Mutating a nanobody against a bacterial alcohol dehydrogenase-like domain

The starting design was a nanobody that sat with all three CDR loops and part of its framework against a bacterial alcohol dehydrogenase-like N-terminal domain-containing protein. All structures and binding changes described here are computational predictions, not observations. Residues are numbered sequentially along each chain.

Target: MSMQHVELKSFGLPREVCKMVDGPKLGSPSADEVNLRIEAAPINPAEILIMEGKYASKPPLPARLGIEGVQTITALGDGVQGFAVGDRVMSMGRANWAQEIKVPASTLIKVSTEAD

Starting nanobody: QVQLVESGGGLVQAGGSLRLSCAASGSDLVGYKHGWYRQAPGKQRELVAAIKILPQGDYADSVKGRFTISRDNAKNTVYLQMNSLKPGDTAVYYCNLYVDYFVNDESYWGQGTQVTVSS

In CDR1, Lys33 hydrogen-bonded to the backbone of target Ile67, Ser91 and Gly93, while Tyr32 lay against target Tyr55. CDR2 met target Asn44 and Glu68, and Asp105 in CDR3 formed a salt bridge with target Arg94. Framework Leu47 covered target Met92, Thr107 and Ile109. Throughout, residues not marked as the target's belong to the nanobody.

In the first round, p.Lys33Pro/p.Asp105Tyr was predicted to improve binding. The lysine's hydrogen bonds and the salt bridge disappeared, and the nanobody shifted. Pro33 rested against target Met92 and Arg94, Tyr105 found target Pro104, and the Gly31 backbone bonded to target Arg94. The new seating apparently outweighed the lost polar contacts, and the pair became the running best.

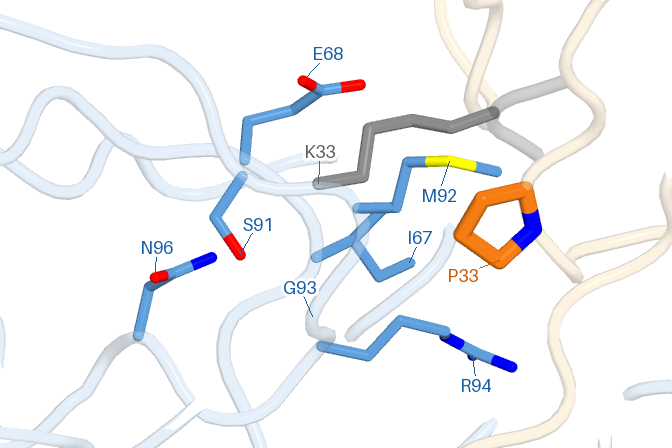
The p.Lys33Pro site by target Met92 and Arg94, with the old side chain gray, the new one orange and target residues blue. Each close-up shows one of several predicted models, with close polar atoms joined by dashes; the discussion ignores those that don't recur across predictions.

Round two, p.Asp28Lys/p.Asn96His, was predicted to destabilize the complex severely. Position 28 had no lasting contact either way, and position 96 merely went from grazing target Met92 to grazing target Thr107. Leu47, however, lost both those residues, and Lys52 lost its bond to target Gly93, so the damage seemed indirect.

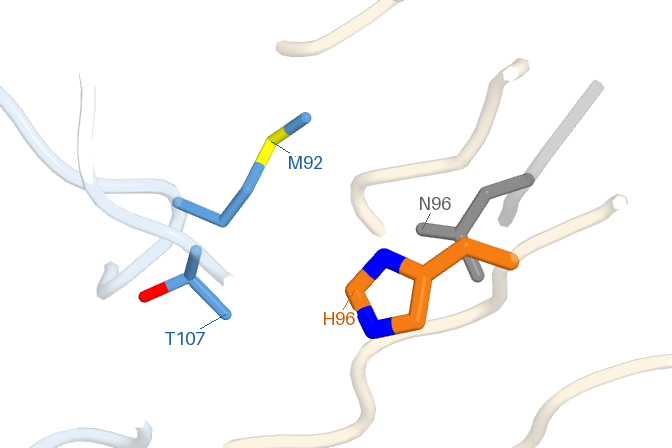
The p.Asn96His site with target Met92 and Thr107.

The calculation strongly disfavored p.Tyr32Asn/p.Tyr98Ile in round three. The nanobody could no longer be placed reliably. Tyr32 had leaned on target Ser57, and Tyr98 had spanned target Met92, Pro104 and Thr107, so two broad aromatic surfaces were removed at once.

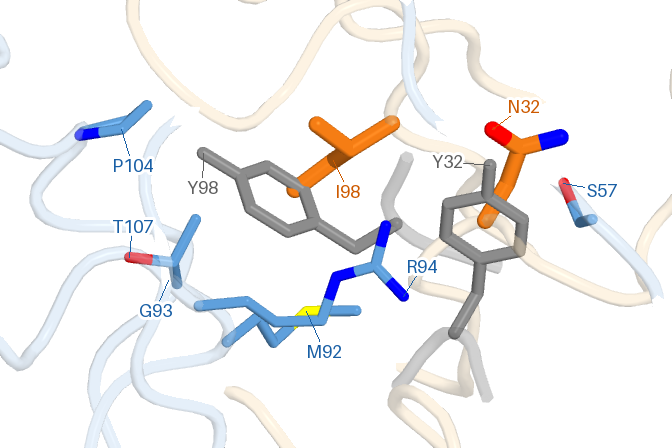
The mutations p.Tyr32Asn/p.Tyr98Ile with target Ser57, Met92, Pro104 and Thr107.

Round four made p.Tyr32Asn alone, which was predicted to be very damaging. Again no dependable pose emerged, leaving the cost of Ile98 unknown. The modest contact with target Ser57 hardly explained this; the ring may also have supported the shape of CDR1.

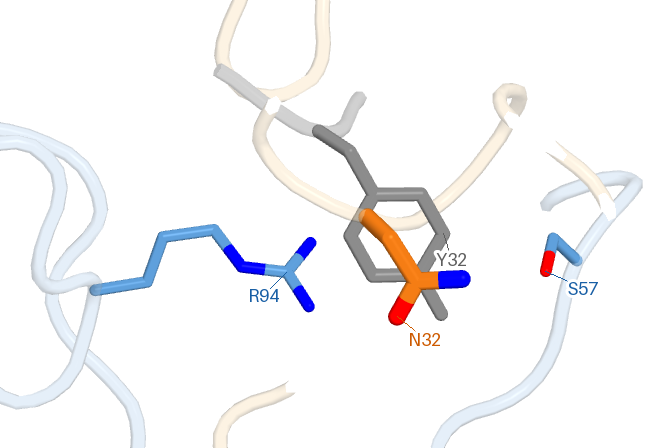
The p.Tyr32Asn site with target Ser57 and Arg94.

With p.Tyr59Phe/p.Tyr101Glu, round five gave what was expected to be a weaker binder. Position 59 lost its faint touch on target Ile109. Glu101 still reached target Pro60, though a charged side chain is usually a poorer partner for proline than an aromatic ring. Tyr32 also left target Ser57, and the Lys52 bond to target Gly93 went.

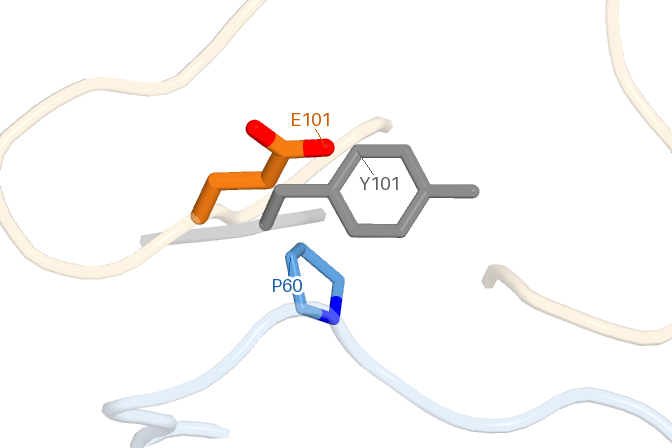
The p.Tyr101Glu site with target Pro60.

In round six, p.Gly31Leu/p.Asp100Ile was predicted to impair binding badly. Gly31 had bonded to target Arg94 through its backbone, and Asp100 had skimmed target Gly93 and Arg94. The variant had no convincing docked position, and the blame could not be divided.

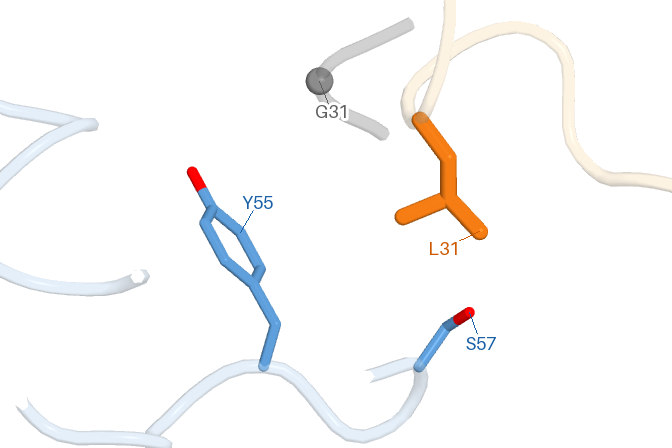
The p.Gly31Leu site with target Tyr55 and Ser57.

Round seven brought p.Asp28Asn/p.Gly31Phe, which the calculation disfavored. Position 28 stayed free of the target. Phe31 kept the backbone bond to target Arg94 and settled against target Ser57, which Tyr32 gave up. A large side chain could thus fit here, but it seemed only to replace a neighbor's contact.

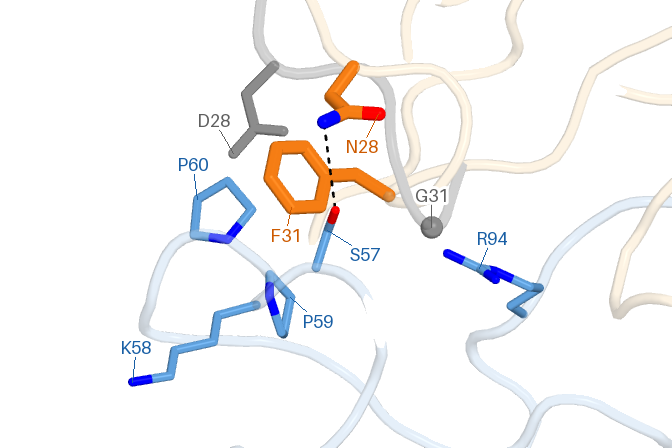
The mutations p.Asp28Asn/p.Gly31Phe with target Ser57 and Arg94, the old binder laid onto the new pose.

A much weaker binder was expected from p.Tyr101Ser in round eight. The tyrosine had rested on target Pro60, and with serine the pose became uncertain. Since the glutamate variant had kept both this contact and a pose, serine was probably too short to reach.

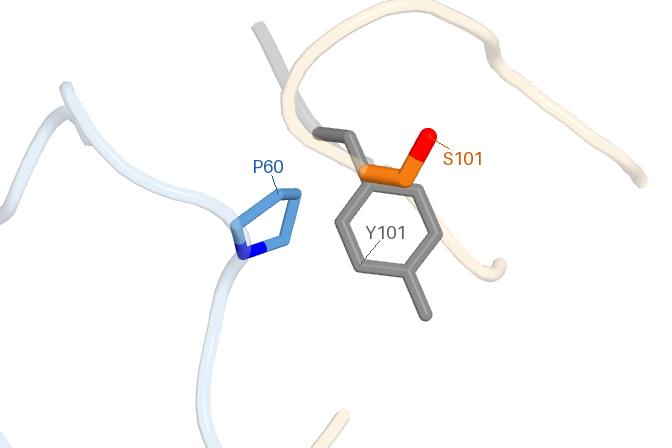
The p.Tyr101Ser variant laid onto the earlier design's pose, with target Pro60.

Round nine restored the original lysine with p.Pro33Lys and was predicted to be highly destabilizing. Proline's fit against target Met92 and Arg94 gave way to no trustworthy pose. In the running best, Lys52 held the target backbone groups that Lys33 had first used, so the two lysines may have competed once Tyr105 was present.

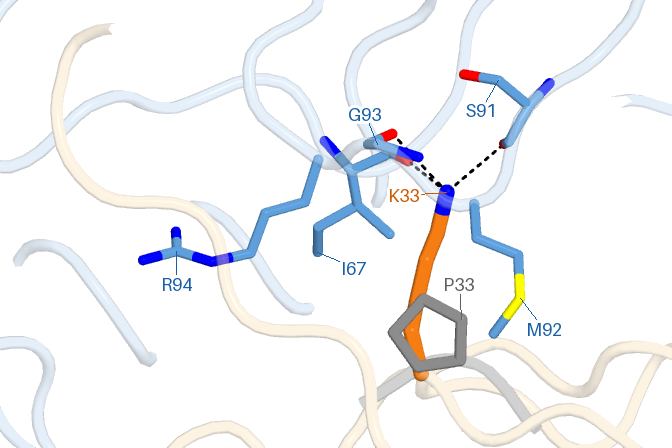
The p.Pro33Lys site with target Ile67, Ser91, Met92, Gly93 and Arg94.

Next, p.Tyr59Phe/p.Phe102Ile was predicted to impair binding in round ten. Phe102 had lain against target Arg64, which isoleucine only brushed, and position 59 again let go of target Ile109. Ala50 gained target Met92, but Leu47 lost target Thr107 and Tyr32 lost target Ser57.

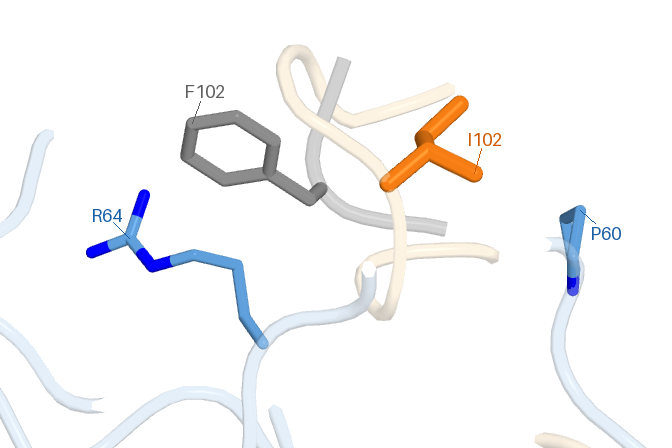
The p.Phe102Ile site with target Pro60 and Arg64.

Round eleven's p.Phe102His was disfavored by the calculation. The smaller, more polar ring only grazed target Pro62 and Arg64. Leu47 and Tyr32 suffered the same losses as before, and Asp58 left target Met90, so the cost may have been spread across the interface.

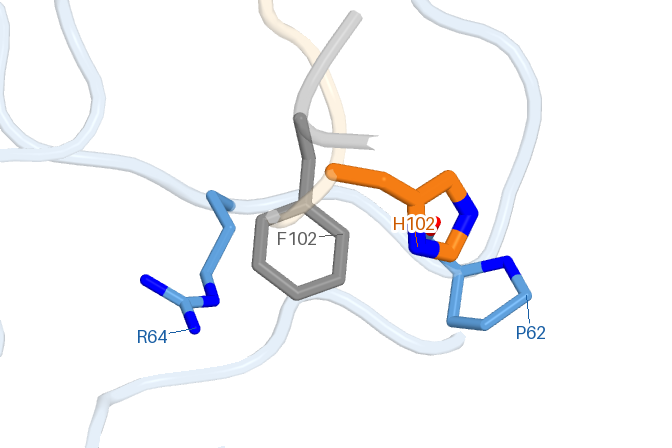
The p.Phe102His site with target Pro62 and Arg64.

For p.Lys52Leu, in round twelve, the prediction was a severely destabilized complex. Lys52 had lain along target Met92 and hydrogen-bonded to the backbone of target Ile67, Ser91 and Gly93. An ammonium group can serve several carbonyls at once, whereas leucine donates nothing from its side chain, which plausibly explained why no reliable pose remained.

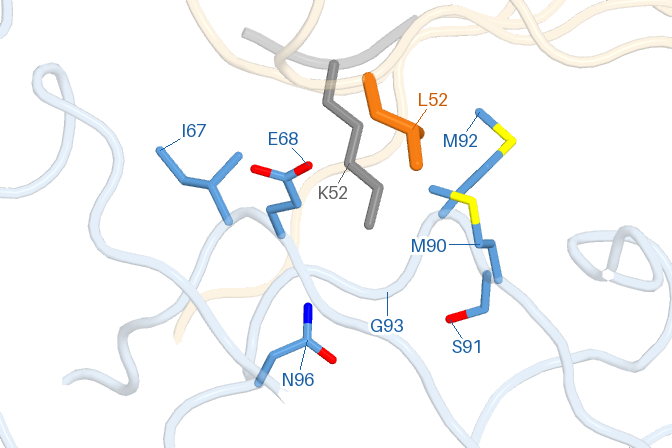
The p.Lys52Leu site with target Ile67, Ser91, Met92 and Gly93.

Round thirteen, p.Tyr59Leu/p.Asp100Phe, was predicted to be very damaging. The model could not settle on a placement. The old residues had only skirted the target, Tyr59 at target Ile109 and Asp100 at target Gly93 and Arg94, so their contacts did not account for the loss.

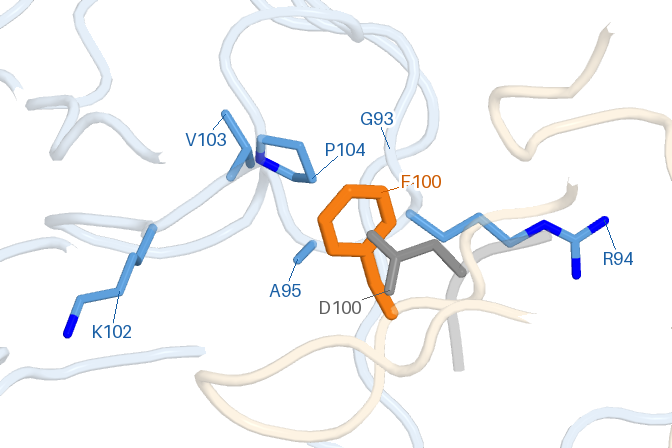
The p.Asp100Phe site with target Gly93, Arg94 and Ala95.

In round fourteen, p.Pro33Ser was predicted to stabilize the complex. Serine stayed against target Met92 and added a hydrogen bond to its backbone, which proline could not donate. Tyr98 and Asp100 closed on target Gly93, although Tyr32 left target Ser57 and Ile53 left target Tyr55. A compact donor apparently suited this spot, and Ser33 joined the running best.

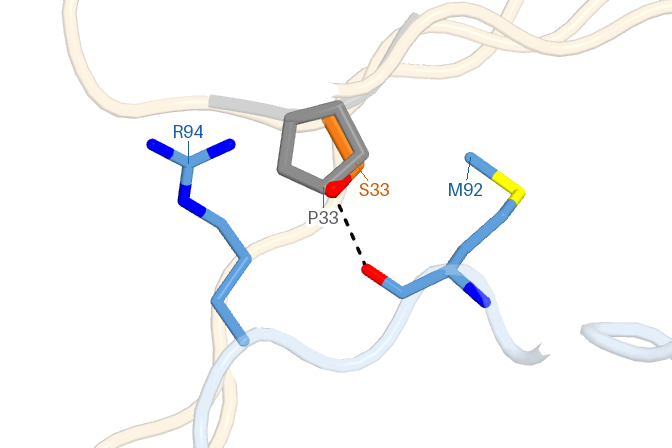
The p.Pro33Ser site with target Met92 and Arg94.

Round fifteen's p.Ile53Ser/p.Phe102Asn was expected to be a stronger binder. Isoleucine had offered only nonpolar contact to target Asn44 and Ile67; serine kept the latter and hydrogen-bonded to target Asn44 and Glu68. Ser33 and the Tyr32 backbone also gained bonds to target Arg94. Asn102 gave up phenylalanine's contact with target His5 and only brushed target Pro62 and Arg64. That pointed to Ser53 as the likelier contributor, but neither was tested alone, and both were carried forward.

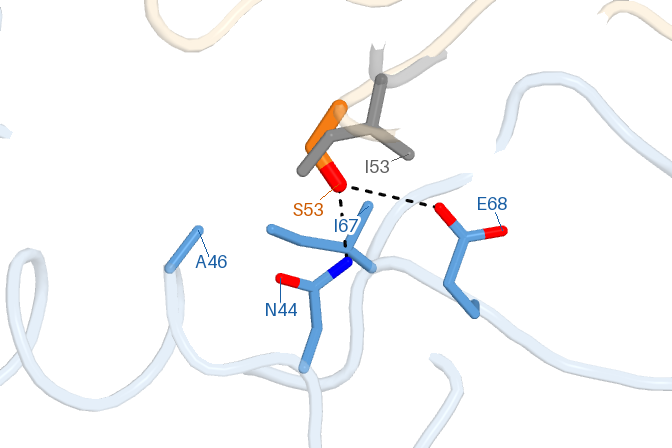
The p.Ile53Ser site with target Asn44, Ile67 and Glu68.

The mutations p.Lys52Phe/p.Asp100Tyr in round sixteen were predicted to impair binding greatly. They removed the lysine's backbone bonds along with Asp100, which by now lay against target Gly93 and bonded to the backbone of target Arg94. No credible pose survived.

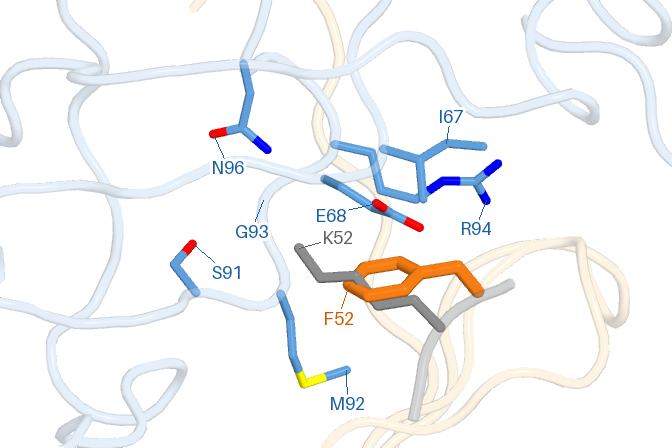
The p.Lys52Phe site with target Ile67, Ser91, Met92 and Gly93.

Round seventeen tested p.Asp100Tyr alone, and it was predicted to destabilize the complex. The ring lay against target Arg94 and Ala95, but aspartate's hydrogen bond was gone, as was the backbone bond between Tyr101 and target Arg64. This milder loss implicated Phe52 in the previous round's collapse.

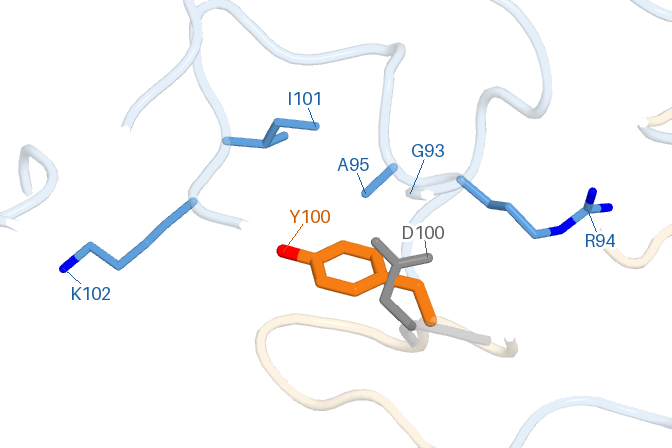
The p.Asp100Tyr site with target Gly93, Arg94 and Ala95.

The calculation heavily disfavored p.Lys52Phe/p.Val103Gly in round eighteen. Phe52 made none of the lysine's hydrogen bonds and only skimmed target Ile67 and Arg94, while position 103 remained at the fringe of target Arg64. Tyr32 and Ser33 lost their bonds to target Arg94, and Ser53 its bond to target Asn44, as though the lysine had held both loops in place.

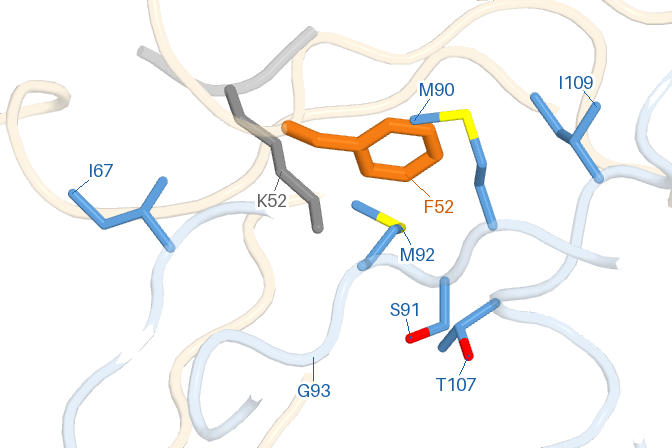
The p.Lys52Phe site with target Ile67, Met92 and Gly93.

In round nineteen, p.Gly31Ile/p.Val103Gly was predicted to be tolerated, with essentially no change. Ile31 kept the backbone bond to target Arg94 and touched target Ser57, while position 103 still just grazed target Arg64. New CDR1 hydrogen bonds seemed to be offset by Tyr101 losing target Pro59 and Arg64, and the running best stood.

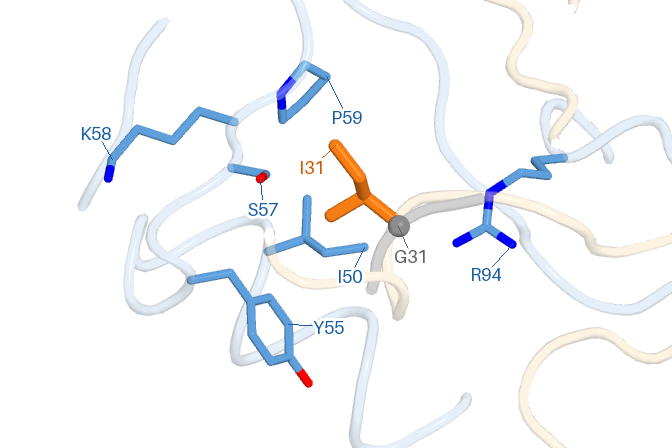
The p.Gly31Ile site with target Ser57 and Arg94.

The best design overall was that of round fifteen, carrying p.Lys33Ser/p.Ile53Ser/p.Phe102Asn/p.Asp105Tyr. It was expected to be a much stronger binder than the start, though its modelled interface was only moderately certain.

Final nanobody: QVQLVESGGGLVQAGGSLRLSCAASGSDLVGYSHGWYRQAPGKQRELVAAIKSLPQGDYADSVKGRFTISRDNAKNTVYLQMNSLKPGDTAVYYCNLYVDYNVNYESYWGQGTQVTVSS

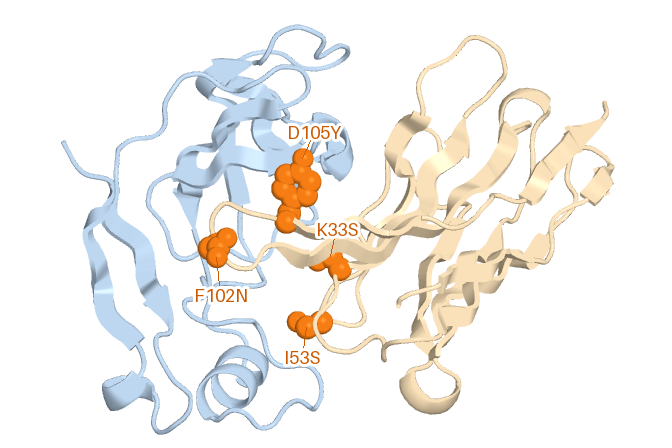
The final complex, with the target pale blue, the binder pale orange and side chains that differ from the start as orange spheres.

Against this target, the predictions favored hydrogen bonds to exposed backbone around target Met92. They called for lysine at 52 to reach target Ile67, Ser91 and Gly93, a small donor at 33, and aspartate at 100 beside target Arg94. Serine at 53 suited target Asn44 and Glu68, though it was only tested in a pair. Around this polar center, Tyr37, Leu47 and Tyr98 covered target Met92, Tyr105 met target Pro104, and tyrosines were preferred at 32 and at 101, the latter against target Pro59 and Pro60. The predictions argued against hydrophobic replacements at 52 or 100, against shortening Tyr32 or Tyr101, and against returning lysine to 33 in this pose, while extra bulk at 31 brought no net gain.